The target was a bacterial phosphotyrosine protein phosphatase.

Target sequence: MKKVLMVCSGNLDRSPTAAMVLAEMCAPMWVASAGTERWAKNKVTQELLEEADIICVMEDAHHRHIHKQFGPEHASKVVVLDVPDNYVCWDADLVRILKPKIRAALGLPTSQ

Starting nanobody, numbered sequentially along the chain: QWQLVESGGGLVQAGGSLRLSCTASGFTLSRHAVGWYRQTAGNEREWVAFIFRDGSTDYADSVKGRFTISRDNAKNTVYLQMNSLKPEDTAVYYCATNRIVGLLAYRYWGQGTPVTVSS

In silico complex, binder last:
Amino acid sequence: MKKVLMVCSGNLDRSPTAAMVLAEMCAPMWVASAGTERWAKNKVTQELLEEADIICVMEDAHHRHIHKQFGPEHASKVVVLDVPDNYVCWDADLVRILKPKIRAALGLPTSQ
Amino acid sequence: QWQLVESGGGLVQAGGSLRLSCTASGFTLSRHAVGWYRQTAGNEREWVAFIFRDGSTDYADSVKGRFTISRDNAKNTVYLQMNSLKPEDTAVYYCATNRIVGLLAYRYWGQGTPVTVSS
């Protein structure tokens, strides 16, 4: 069973949208989203990081946060999608940029 | 195929310096976070230093202020500059990175480069 955690700052826009996009692109057994800020809707925890096989973050700052707050062992399964904080949740433009970025970052085949 | 090769290890007196190199082939190293680890006989590998994709770095408390990790993108190489070496730094040093393909994470290690610090 594949377990993927999507991470952004607030867990309001980018990471929930990314989780939905991945679920539509393929069928991982478990997809969740979380945020790094203490005010995040669903905050990143040690348990979430341990459960995940892959951690997709939106920016390099999220990678550094996970490393500093939770240690180097989790950082090694992090991949950065390079998605700026310029969108609202479910925005068609956000969905459009997430698909190719997720596909490239996870080494998924191109959908034809 | 992805390979990492460490070099630069050797014998050095306490207080001395060495610079280790970790050169990648088969992929662009700067697109990945890279870590240095070390291992003494009978123990698990210990994290030493980490360089993120954006060039930010972090270090284990035992080496802060003495070791510096850096990257040369043109040479596809990450370095570990080790200053003020102590006998406790004696270990085999490894670099490592991860590759994610099809929702699988693979960890790639080099073969290691031994460092001996004599008192």

All structures and binding outcomes described here were computed, not measured.

The first trial made two swaps in the binder's CDR2, Arg53 to Lys and Ser56 to Gly. Arg53 had formed salt bridges with target Asp60 and Asp82 and rested on Val80, while Ser56 only grazed target Arg64. The variant ranked lower, so the starting design remained the current lead. No reliable bound structure emerged. Lysine may span two carboxylates less well than arginine, and glycine may loosen the loop, but the effects could not be separated.

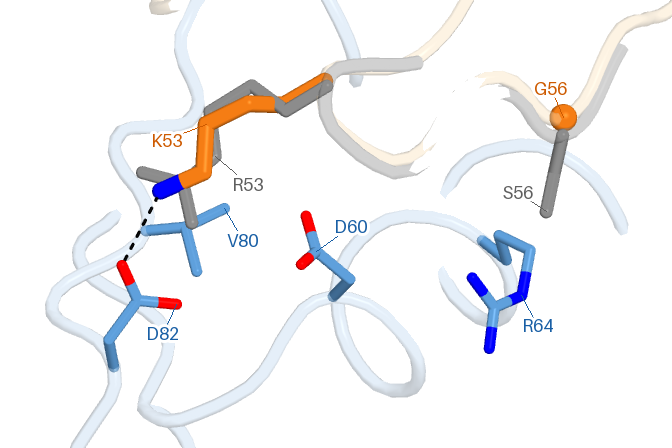
Arg53 to Lys and Ser56 to Gly, with old side chains in gray, new ones in orange, and target Asp60, Arg64, Val80 and Asp82 in blue. Throughout, dashed lines are the polar contacts of just the one model drawn; the text counts only contacts that most of the models share.

The second trial changed binder Phe52 to Tyr, where the ring had lain against His63, Arg64 and His67 on a target helix. This design was predicted to bind more weakly and was dropped. It could not be placed confidently on the target, so a poor fit for the added hydroxyl was only a possible explanation.

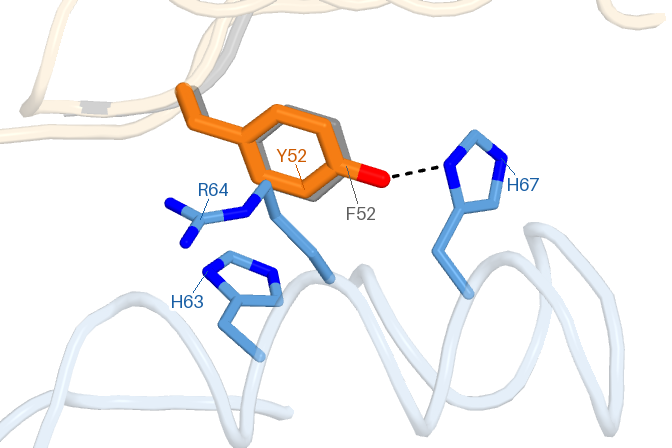
Phe52 to Tyr, with target His63, Arg64 and His67.

Next came two CDR3 swaps, Gly102 to Arg and Leu104 to Ile. The glycine had made backbone hydrogen bonds to target Leu106 and Gly107, and the leucine had leaned on target Lys2. The pair ranked higher and became the current lead. Arg102 kept the same backbone bonds, while Ile104 only brushed target Lys2 and Ile54. These contacts did not explain the gain, and neither swap could be credited alone.

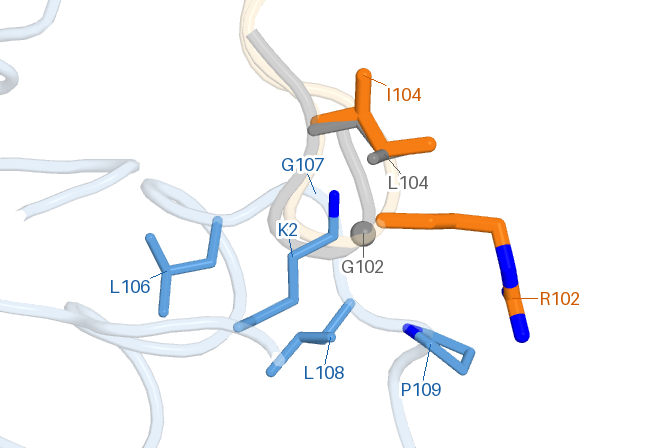
Gly102 to Arg and Leu104 to Ile, with target Lys2 and Leu106 through Pro109.

The fourth trial swapped binder Ser56 to Asp, at a position that had only skimmed target Arg64. The ranking was essentially unchanged, and serine was retained. Asp56 settled against Arg64 and formed a salt bridge with it. That may have added little because binder Asp54 already paired with the same arginine.

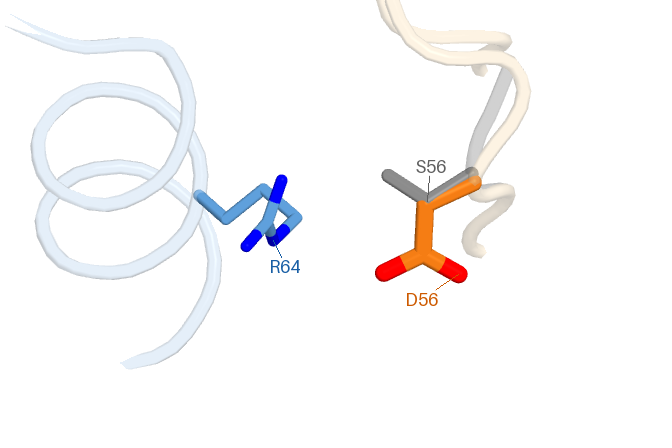
Ser56 to Asp, with target Arg64.

In CDR3, Ile100 to Trp replaced a side chain that had nestled among target Ile54, Val79 and Leu106. The variant ranked far lower than the current lead. Tryptophan kept those neighbors and also reached target Lys77, but binder Asn98 lost its packing against target Ser76. The bulky indole probably fitted this hydrophobic patch only by displacing the nearby loop.

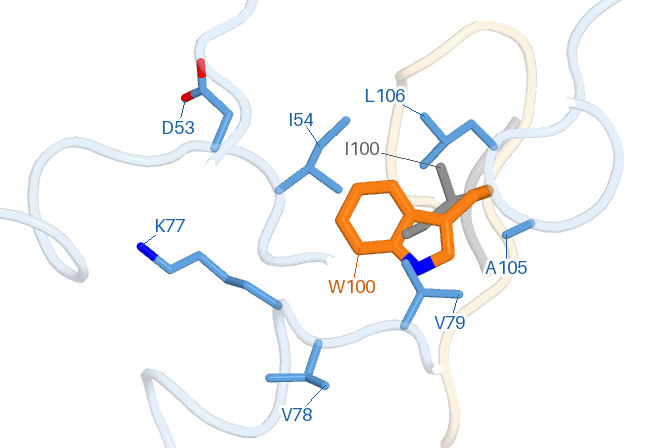
Ile100 to Trp, with target residues including Ile54, Lys77, Val79 and Leu106.

The sixth trial combined Ser56 to Asn with Leu103 to Ser. Binder Ser56 had hardly reached target Arg64, whereas Leu103 in CDR3 had contacted target Lys2, Met29, Ile54, Leu106 and Leu108, with a backbone hydrogen bond to Leu106. The combination was predicted to bind more weakly and was set aside. Asn56 now lay against Arg64 and binder Ala105 met target Lys77, but Ser103 retained only the backbone bond. Lost hydrophobic packing was the likelier cause, though the swaps were not tested apart.

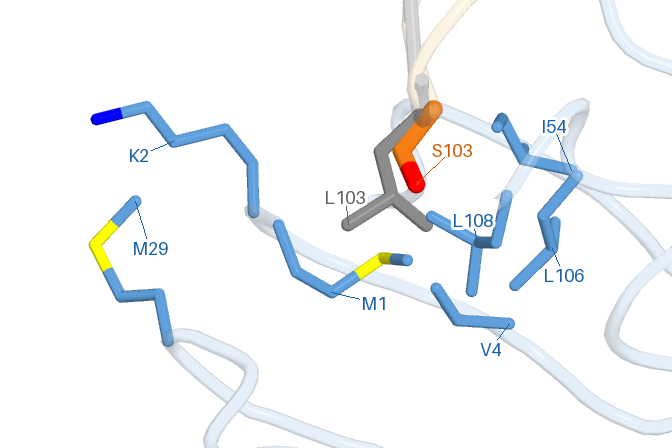
Leu103 to Ser, with target residues including Lys2, Met29, Ile54, Leu106 and Leu108.

Back in CDR2, Asp54 to Ile replaced a residue that had formed a salt bridge with target Arg64 while pressing against the like-charged target Asp60. It ranked lower, and aspartate stayed. The isoleucine still touched Asp60 but offered Arg64 no partner. The salt bridge was apparently worth more than relief from the neighboring negative charge.

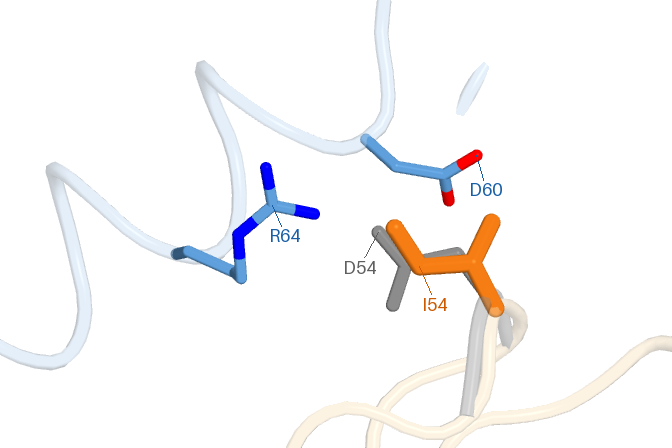
Asp54 to Ile, with target Asp60 and Arg64.

The eighth trial changed binder Leu103 to Ile, in the pocket lined by target Lys2, Met29, Ile54, Leu106 and Leu108. The result was predicted to bind more weakly than the current lead. Isoleucine preserved those contacts and the backbone bond and added target Cys26, but binder Asn98 no longer packed against target Ser76. Branching closer to the backbone may have shifted the loop.

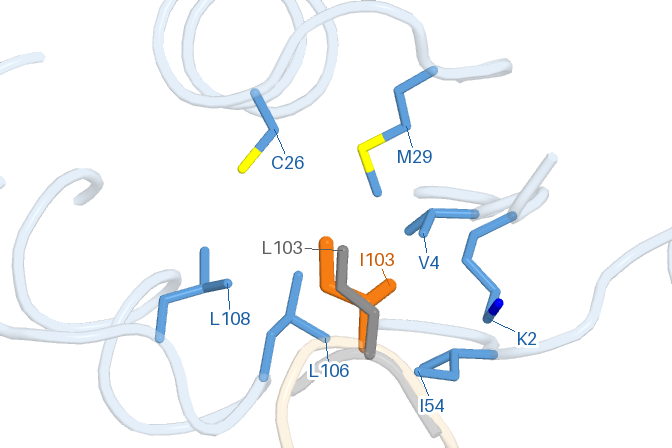
Leu103 to Ile, with target residues including Lys2, Cys26, Met29, Ile54 and Leu106.

Leu103 to Phe then put an aromatic ring in place of the same binder leucine, amid the same target neighbors. This variant also ranked lower, so leucine was kept. The ring gained target Val4 and Cys26 and lost target Ile54, while the backbone bond survived. Alongside the isoleucine result, this suggested that the pocket favored leucine's shape over hydrophobic bulk in general.

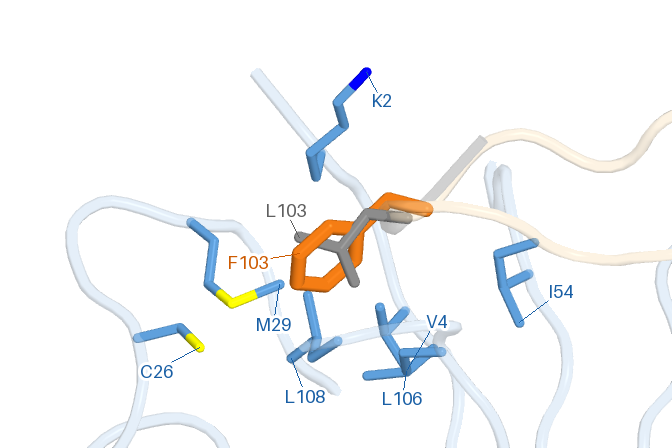
Leu103 to Phe, with target residues including Val4, Cys26, Met29, Ile54 and Leu108.

The tenth trial swapped Ala33 to Tyr in CDR1, where the alanine had made only glancing contact with target His63. The design was predicted to bind more tightly and took over as the current lead. Tyr33 rested against both His63 and target Ser76, probably filling space that a methyl group had left open.

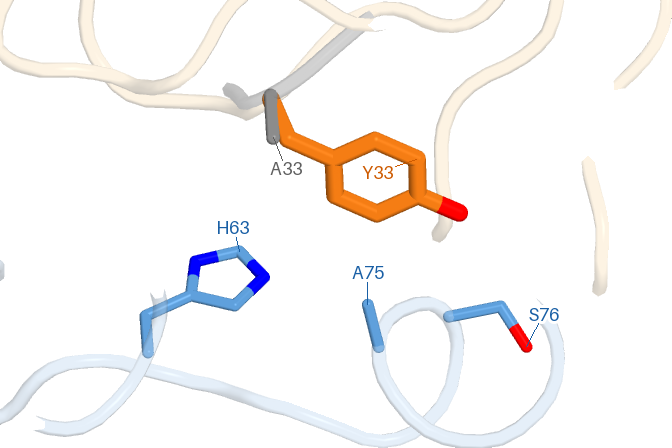
Ala33 to Tyr, with target His63, Ala75 and Ser76.

The following trial paired Arg53 to Asn with Asn98 to Phe. Binder Arg53 had bridged target Asp60 and Asp82 and touched Val80. Asn98, in CDR3, had lain against target Ser76 and hydrogen-bonded to the backbone of Ser76 and Val78. The pair ranked far lower and was discarded. No dependable complex was modelled, leaving the blame unassigned. In chemical terms, asparagine lacks arginine's charge and reach, and a phenyl ring cannot replace an amide's hydrogen bonds.

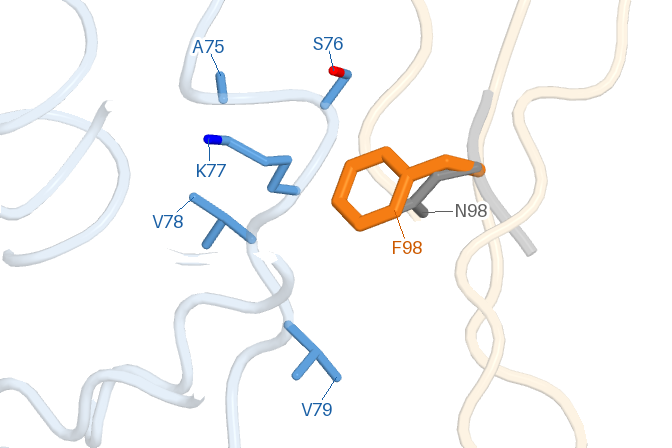
Asn98 to Phe, laid onto the earlier design's pose, with target Ala75 through Val79.

The twelfth trial changed binder Ala105 to Thr, at a CDR3 position in faint contact with target Asp53 and Ile54. It was predicted to bind more weakly and was not kept. Threonine touched those residues just as lightly. Elsewhere, binder Tyr33 gained a hydrogen bond to the backbone of target Ser76, but binder Phe50 lost target Ala75, and binder Asn98 lost its packing with Ser76 and its bond to target Val78. The cost thus seemed indirect, perhaps from a change in loop position.

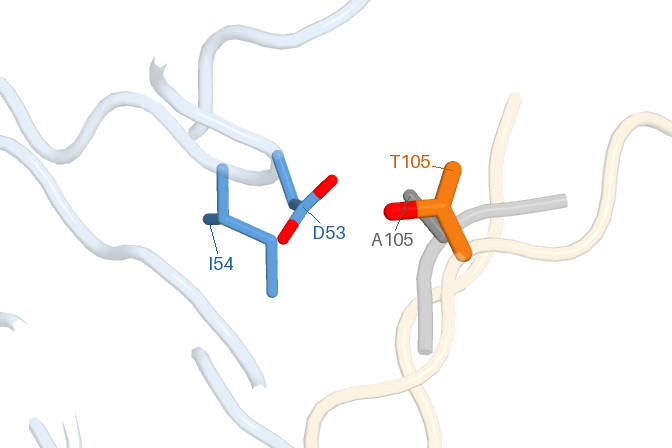
Binder Ala105 to Thr, with target Asp53 and Ile54.

Phe52 to Leu exchanged the CDR2 ring that had spanned target His63, Arg64 and His67 for an aliphatic side chain. This design ranked far lower than the current lead. Leucine reached only His63. Although binder Asp54 gained packing with Arg64, binder Tyr33, Trp47 and Arg53 lost theirs with target His63, His67 and Asp60, respectively. The flat ring probably seated this whole face of the nanobody, and the earlier tyrosine result suggested that it was best left without a hydroxyl.

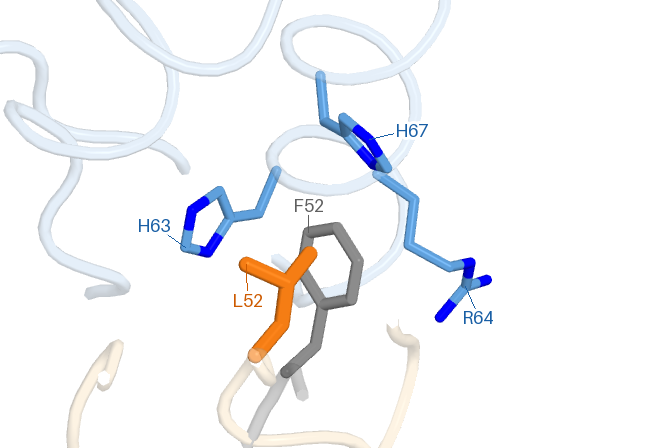
Phe52 to Leu, with target His63, Arg64 and His67.

The fourteenth trial swapped Arg107 to Ala in CDR3, where the arginine had hydrogen-bonded to target Ser76. The variant ranked higher and became the current lead. Ala107 scarcely met Ser76, but binder Tyr33 now hydrogen-bonded to the backbone of target Ala75 and Ser76. Removing the long, flexible side chain may have let the tyrosine settle into a better position.

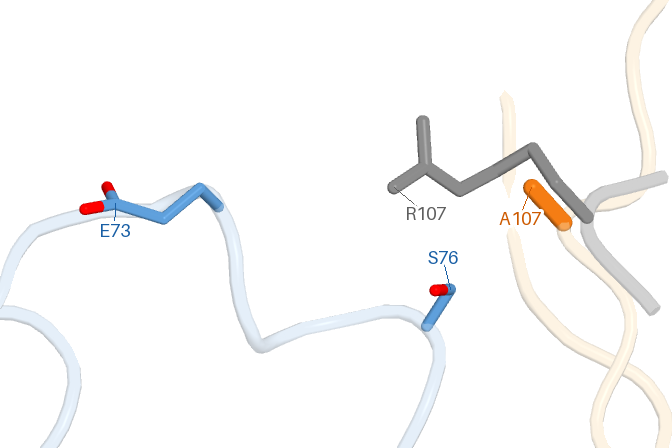
Arg107 to Ala, with target Glu73 and Ser76.

Binder Asn98 to Pro replaced the amide that had rested on target Ser76 and bonded to the backbone of Ser76 and Val78. The design was predicted to bind far more weakly, and asparagine stayed. Proline still touched Ser76 but made neither hydrogen bond, and binder Phe50 traded target His63 for Pro72. The missing bonds were the likely cause, possibly compounded by proline's rigid backbone.

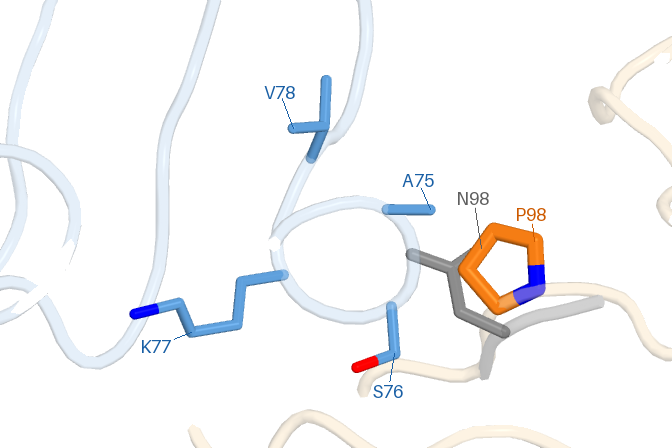
Asn98 to Pro, with target Ala75, Ser76, Lys77 and Val78.

The sixteenth trial changed binder Tyr33 to Ala. The tyrosine had been lying against target His63 and Ala75 and bonding to the backbone of Ala75 and Ser76. This variant ranked far lower than the current lead. Alanine retained only a slight touch on His63. The loss was more marked than the earlier gain from tyrosine, perhaps because Tyr33 had since acquired its hydrogen bonds and binder Arg107 was no longer there to hold Ser76.

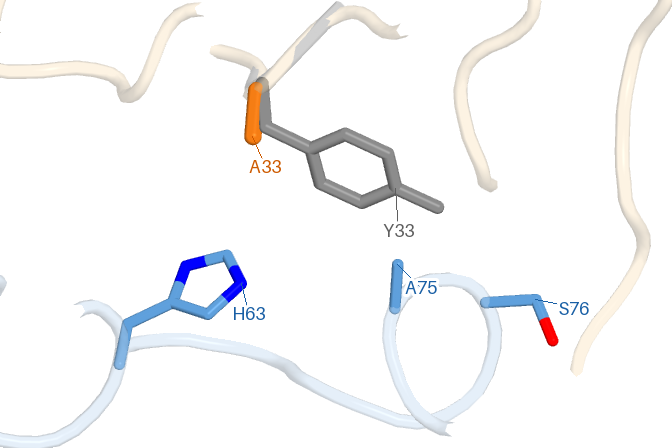
Tyr33 to Ala, with target His63, Ala75 and Ser76.

The best design overall came from the fourteenth trial and carried Ala33 to Tyr, Gly102 to Arg, Leu104 to Ile and Arg107 to Ala. It ranked far higher than the start, and its interface was predicted with confidence.

Final sequence: QWQLVESGGGLVQAGGSLRLSCTASGFTLSRHYVGWYRQTAGNEREWVAFIFRDGSTDYADSVKGRFTISRDNAKNTVYLQMNSLKPEDTAVYYCATNRIVRLIAYAYWGQGTPVTVSS

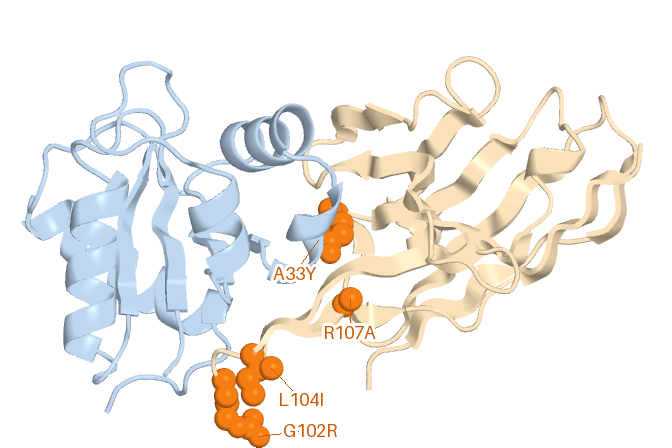
The whole final complex, with the target in pale blue, the binder in pale orange and the side chains that differ from the start as orange spheres.

Against the target helix bearing His63, Arg64 and His67, the predictions favored aromatic binder residues: phenylalanine at 52, and tyrosine at 33, which also reached the backbone of target Ala75 and Ser76. Binder Trp47, Phe50 and Asp58 contacted His67 as well but were never varied. Nearby, the favored designs matched charges, with binder Arg53 facing target Asp60 and Asp82, and binder Asp54 facing target Arg64. A further acid at binder position 56 brought no clear benefit.

In CDR3, the predictions favored asparagine at 98 for hydrogen bonds to the target backbone, and medium aliphatic side chains, isoleucine at 100 and leucine at 103, on the hydrophobic surface around target Ile54 and Leu106. The binder backbone at 102 and 103 paired with the target's around Leu106 and Gly107, and binder Arg102 and Ile104 were supported only as a pair. Alanine was preferred over threonine at binder position 105 and over arginine at 107. The predictions argued against tryptophan at 100, reshaping the side chain at 52 or 103, trimming Tyr33, or giving up the polar bonds at 54 and 98.